Student: The target is a bacterial MmcQ/YjbR family DNA-binding protein, with this sequence: MATRKLSLATIRRTVSALPGVEEGTSYGTPAWRYKGKLLARLHQDGRSVVLKVGNETRDHLLQAGSDTFFITDHYVSYPMVLARVDRLSAVDLKKLLLRAIETTQR

The starting binder is this nanobody: QVQLQESGGGLVQAGGSLRLSCAASGNLSGIGLMGWYRQAPGKEREFVAGIYGDDDTFYADSVKGRFTISRDNAKNTVYLQMNSLKPEDTAVYYCAVYLPISPRTGSYKPYWGQGTQVTVSS

Backbone model:
């Protein structure tokens, strides 16, 4: 099944399985935080999620050549990557958020 | 070259309902988030409701359960159904659409309508 887009409902279900993650807002869009620190938010483009995965993970994802992950000029100096909701699976979203939580604890 | 036209504001008693409309026209290539903001006298403009993509909606806590945002995708029109209105909802309501500044950067900027007054009397 090619085109199942991550919906806000699916993102919320995925996040609810991650203990200690709270929903709020960032720049007027839904955002998710762990111990007060941003993990993810919806991007104003209406089709991407912003993931705070750290510089090393971001660079690895961008180098992998997938059309799923990208960066814009605004985010070059931040430890974040953008992911297209029509290409990112809920399983991969969960994996990346768990890694971001682990990195944040260190 | 983007034009936003709000309508549907007015005076209503507490507990009443209003429906706001916002029609977007002009060059809407790459249109992103659409939503509603409001500004009461002496306060900063605040987020009210947004629609992400075609049908994912989200709301400020102060309006959840009372307001419903919807979109007519064919007409690039967004609506705000406001029920159970309270005097605290009194504000100028602004429609916003996000459009890309440049395809190369992926940055977006909001475009604003002129606003429509909503006044809720007790």

Tutor: Every structure and binding effect we discuss is computed, and none has been measured.

Student: Numbering straight along each chain, is G53N in the binder's CDR2 expected to increase affinity for the target?

Tutor: The starting design, our template, has no reliable modelled position on the target, so G53 has no known partner. A decrease is expected. Asparagine restricts a backbone that glycine leaves flexible, but no contacts are available to explain the result.

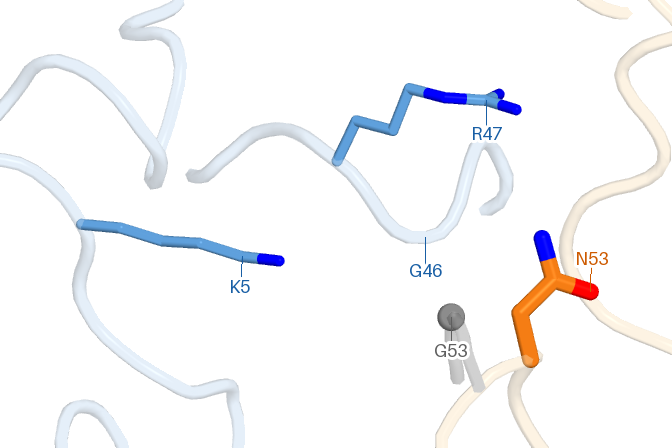
G53N near target K5, G46 and R47, with the old side chain gray, the new one orange and target residues blue. Here and below, any dashes link polar atoms that lie close in one sampled model; the text goes by what most predictions agree on, which may be fewer bonds.

Student: Should I expect L33N, in CDR1, to boost binding?

Tutor: L33 has no assignable contacts either. Expect a decline: this variant is also unplaced, though losing a hydrophobic side chain may remove useful packing.

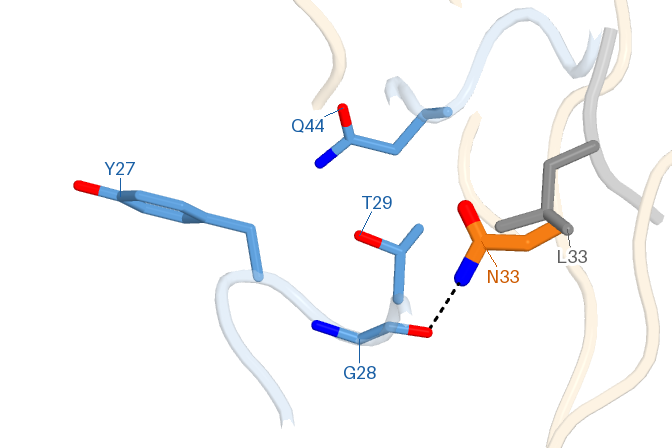
L33N with target Y27, G28, T29 and Q44.

Student: Tell me if G30E+Y52E, in CDR1 and CDR2, compromises binding.

Tutor: Neither original residue has a defined partner. Yes, predicted binding is compromised. The pair adds two negative charges and removes an aromatic ring, but with the pose uncertain, I can't say which matters.

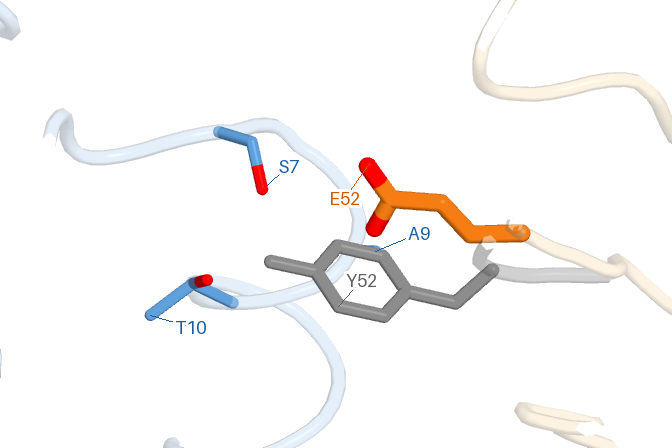
Y52E near target S7, A9 and T10, with the old binder laid onto the new pose.

Student: Is F58L+Y98Q, in CDR2 and CDR3, expected to increase affinity?

Tutor: What these two rings touch is unresolved. A decrease is expected, and the variant finds no clear site. Losing broad aromatic surfaces could be the cost.

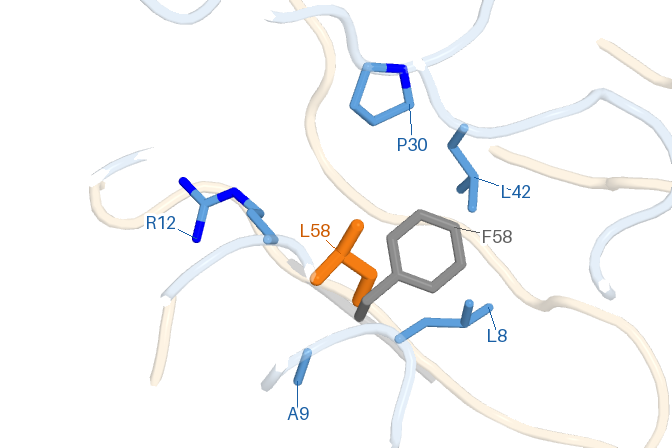
F58L near target L8, A9, R12, P30 and L42, with the old binder superimposed on the new pose.

Student: Should I expect a boost from D56N+S107H, again in CDR2 and CDR3?

Tutor: Both positions lack dependable contacts in the template, and you should expect a decline. Removing a charge at 56 while enlarging 107 leaves the binding mode unsettled and the cause unclear.

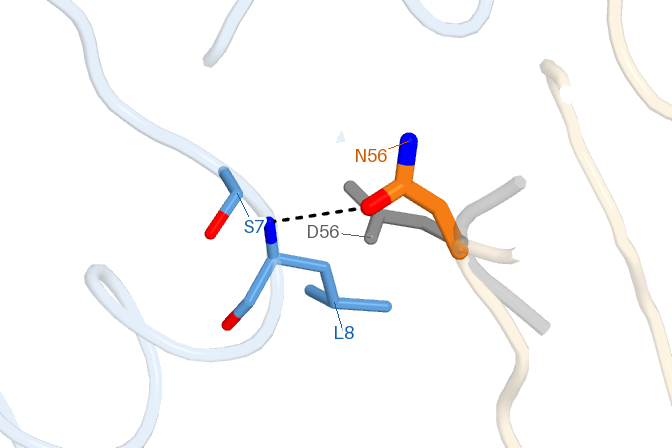
D56N beside target S7 and L8.

Student: Tell me if D56I+Y108A, in those same loops, compromises binding.

Tutor: Neither D56 nor Y108 can be matched to a target residue. Yes, modelled binding suffers, and no convincing pose appears. Losing the tyrosine ring could mask any benefit from isoleucine, but the two effects can't be separated.

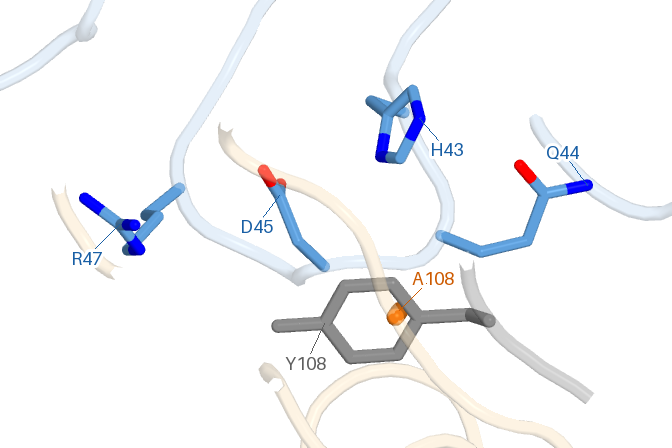
Y108A with target H43, Q44, D45 and R47.

Student: Is T57Y, in CDR2, expected to increase affinity?

Tutor: T57 has no established partner. No real change is expected, and the much larger side chain doesn't anchor the binder. We keep the starting template.

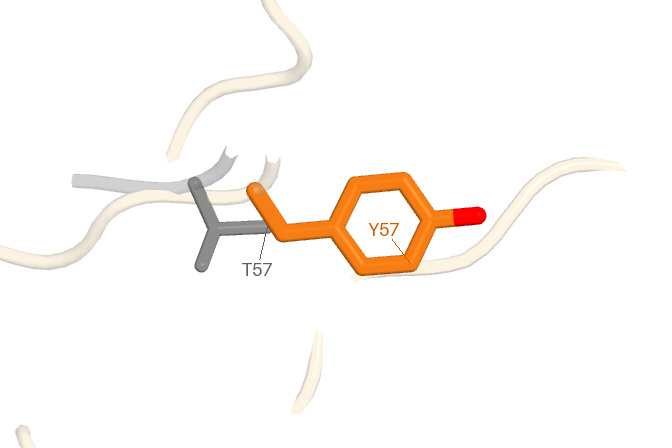
T57Y, with no target residue close enough to be drawn.

Student: Should I expect F58Y+Y98L to boost binding?

Tutor: The contacts of F58 and Y98 remain unknown. Expect a decline. One ring gains a hydroxyl and the other becomes aliphatic, but there is no trustworthy interface to show why that hurts.

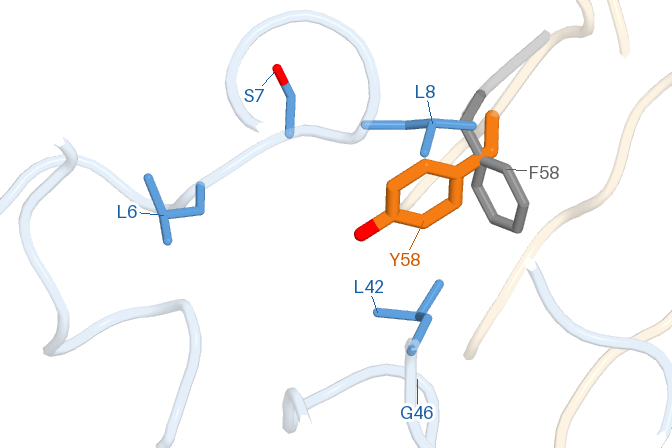
F58Y near target L6, S7, L8, L42 and G46, with the old binder laid onto the new pose.

Student: Tell me if L33K+G53N compromises binding.

Tutor: Both CDR residues still lack known partners. Yes, binding is predicted to weaken, with the placement unresolved. G53N was unfavorable alone, so this says little about the lysine itself.

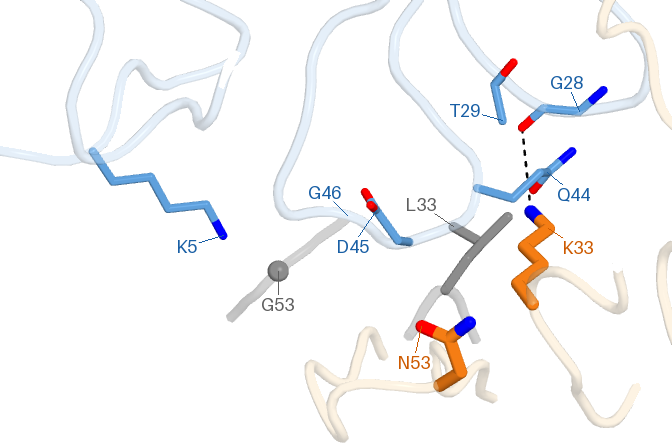
L33K+G53N with target K5, G28, T29, Q44, D45 and G46.

Student: Is F58E alone expected to increase affinity?

Tutor: I still can't place F58 on the target. A decrease is expected, again without a clear pose. Every variant replacing this phenylalanine has fared worse, suggesting its nonpolar ring is useful, though only this one isolates the position.

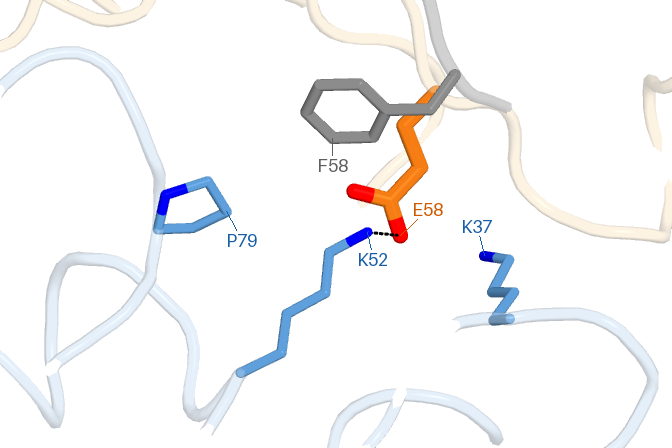
F58E near target K37, K52 and P79, with the old binder superimposed on the new pose.

Student: Should I expect Y52F+Y98E to boost binding?

Tutor: Neither tyrosine has a defined contact. Expect a decline. The variant remains unplaced, so the lost hydroxyl at 52, the acid at 98, or both could be responsible.

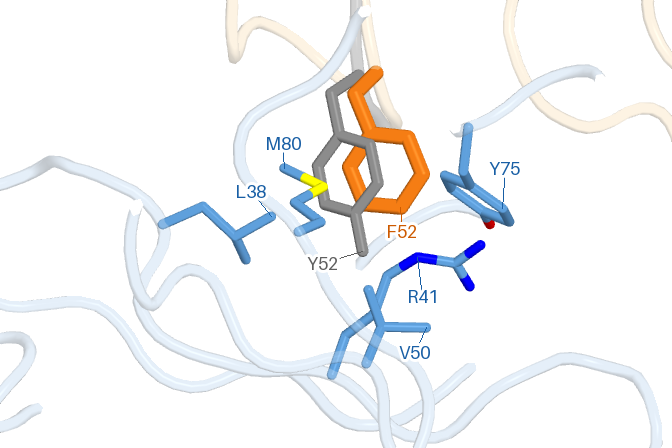
Y52F near target L38, R41, V50, Y75 and M80, with the old binder laid onto the new pose.

Student: Tell me if D54I+T105N, in CDR2 and CDR3, compromises binding.

Tutor: D54 and T105 have no identifiable partners. No, predicted binding stays about level. Swapping an acid for a hydrophobic residue and one polar residue for another yields no settled interface, and the template stands.

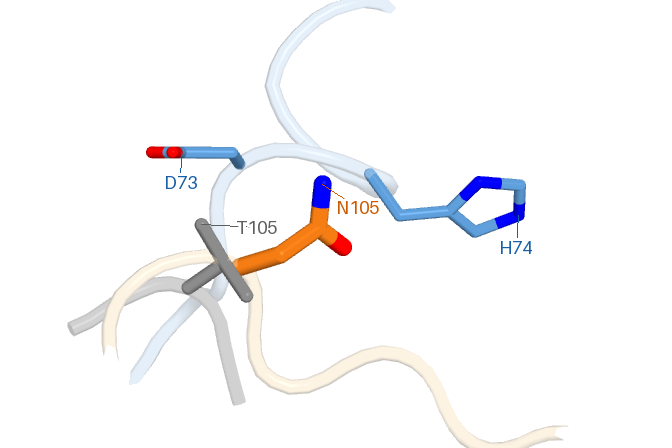
T105N beside target D73 and H74.

Student: Is D56F+P103V, in CDR2 and CDR3, expected to increase affinity?

Tutor: Neither D56 nor P103 has a known contact. A large increase is expected, and this becomes the template.

The binder now has a well-defined pose. F56 rests against target L8, A9 and R12 on a helix, and P30 and L42 on strands. That largely nonpolar patch plausibly suits a phenyl ring far better than an aspartate, which is costly to strip of water. V103 makes no consistent target contact, but removing proline could reshape CDR3, so I can't credit F56 alone.

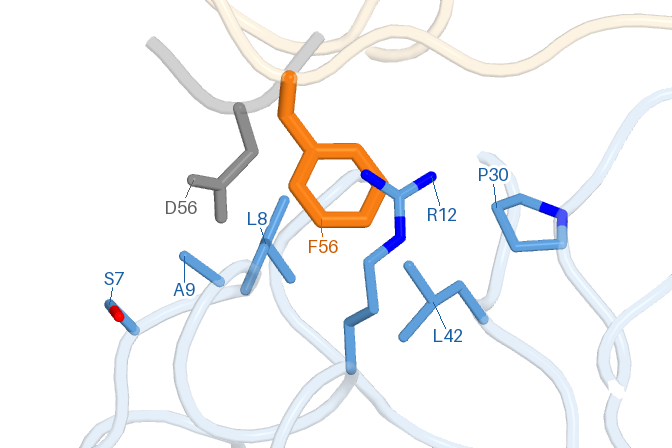
D56F with target S7, L8, A9, R12, P30 and L42.

Student: Should I expect Y52Q+F56E, both in CDR2, to boost binding?

Tutor: F56 covers the patch just described. Binder Y52 shares target L8, P30 and L42 with it, also touches Q44 and G46, and hydrogen-bonds to the H43 backbone.

Expect a steep decline. The defined pose disappears. The two rings probably form a joint hydrophobic anchor that glutamine and glutamate can't replace, even with target R12 nearby as a possible partner for the acid. Their individual shares are unknown, and the template keeps both.

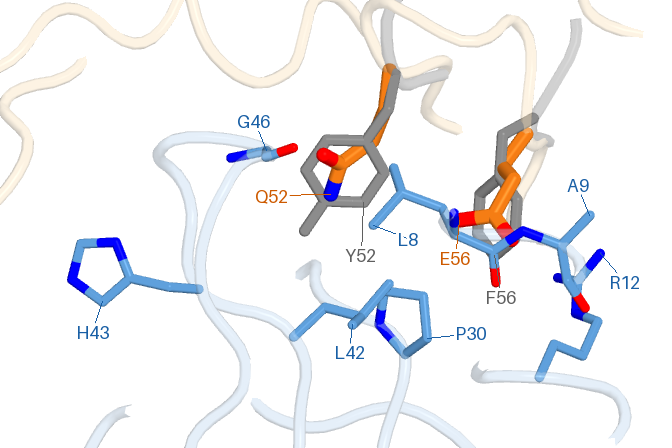
Y52Q+F56E with target L8, A9, R12, P30, L42, H43 and G46, with the variant laid onto the earlier design's pose.

Student: Tell me if Y98F, in CDR3, compromises binding.

Tutor: Y98 lies against Q44, in a target loop. The mutation is predicted to strengthen binding greatly, so it joins the template.

F98 still lies against Q44, and the contact changes occur elsewhere. Binder P100 now meets target D45, the R104 backbone hydrogen-bonds to target R84, and the G106 backbone to target H43. Meanwhile, binder Y52 loses Q44 and Y108 loses D45.

Only a hydroxyl was removed, so I infer that keeping the ring without its polar tip lets CDR3 settle better. The unfavorable glutamine, leucine and glutamate variants all lacked that ring, though they carried second mutations and used the earlier template.

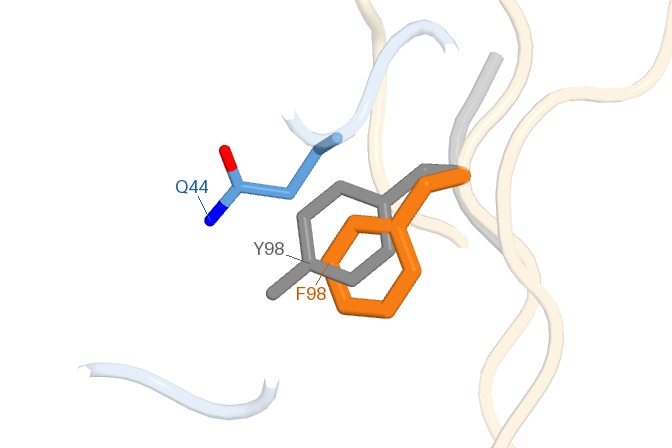
Y98F beside target Q44.

Student: Is P100V+G106A, both in CDR3, expected to increase affinity?

Tutor: P100 touches target D45 and R47, while G106 makes that backbone hydrogen bond to H43. An increase is expected, and both mutations are carried forward.

V100 keeps D45 but gives up R47, which binder V103 now contacts. A106 loses the H43 bond and instead presses against target F70. Binder G30 also loses a backbone hydrogen bond to R47. The added methyl against an aromatic ring, together with a rearranged loop, may outweigh the lost bonds, but neither mutation is isolated.

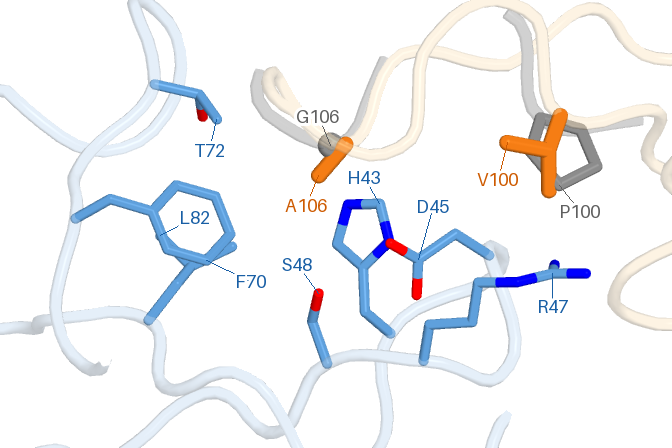
P100V+G106A with target H43, D45, R47, S48, F70, T72 and L82.

Student: Should I expect G30N, in CDR1, to boost binding?

Tutor: G30 now only grazes target R47. Expect essentially no change. N30 does hydrogen-bond to R47, but such a bond may merely replace those both groups make with water. The template keeps its glycine.

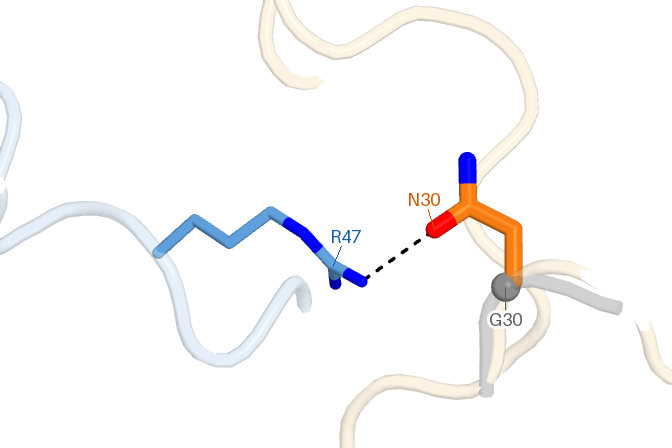
G30N beside target R47.

Student: Which design is best overall?

Tutor: The one carrying D56F+Y98F+P100V+P103V+G106A, which has a confidently modelled interface and is predicted to bind far better than the start. Its sequence is: QVQLQESGGGLVQAGGSLRLSCAASGNLSGIGLMGWYRQAPGKEREFVAGIYGDDFTFYADSVKGRFTISRDNAKNTVYLQMNSLKPEDTAVYYCAVFLVISVRTASYKPYWGQGTQVTVSS

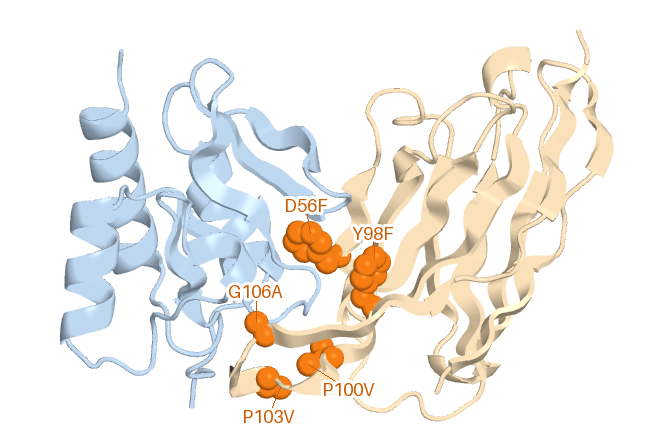
The whole final complex, with the target pale blue, the binder pale orange and the side chains that differ from the start as orange spheres.

Student: What does this target want from a binder?

Tutor: The predictions favor aromatic CDR2 residues over the patch around target L8, P30 and L42. Binder F56 extends toward A9 and R12, while Y52 adds a hydrogen bond to the H43 backbone. Beside them, binder F58 covers target G28, T29 and P30, framework F47 meets T25 and G28, and the T57 backbone bonds to R12.

The target loop from H43 to R47 is the other main surface. Its Q44 is contacted by binder L33, F98 and Y108, with L33 also forming a backbone-to-backbone hydrogen bond and Y108 reaching H43. At 98, phenylalanine is strongly favored over tyrosine. Small nonpolar CDR3 residues, each introduced as part of a pair, complete the fit: V100 on target D45, V103 on R47 and A106 on F70. The backbones of binder V103 and R104 bond to target R84.

The predictions argue against trading the rings at binder 52, 56 and 58 for acids or amides, and against asparagine at 33 or 53, although much of that evidence comes from paired mutations or uncertain poses. They favor close nonpolar packing supported by backbone hydrogen bonds, and show no clear reward for an extra side-chain bond from position 30 to target R47.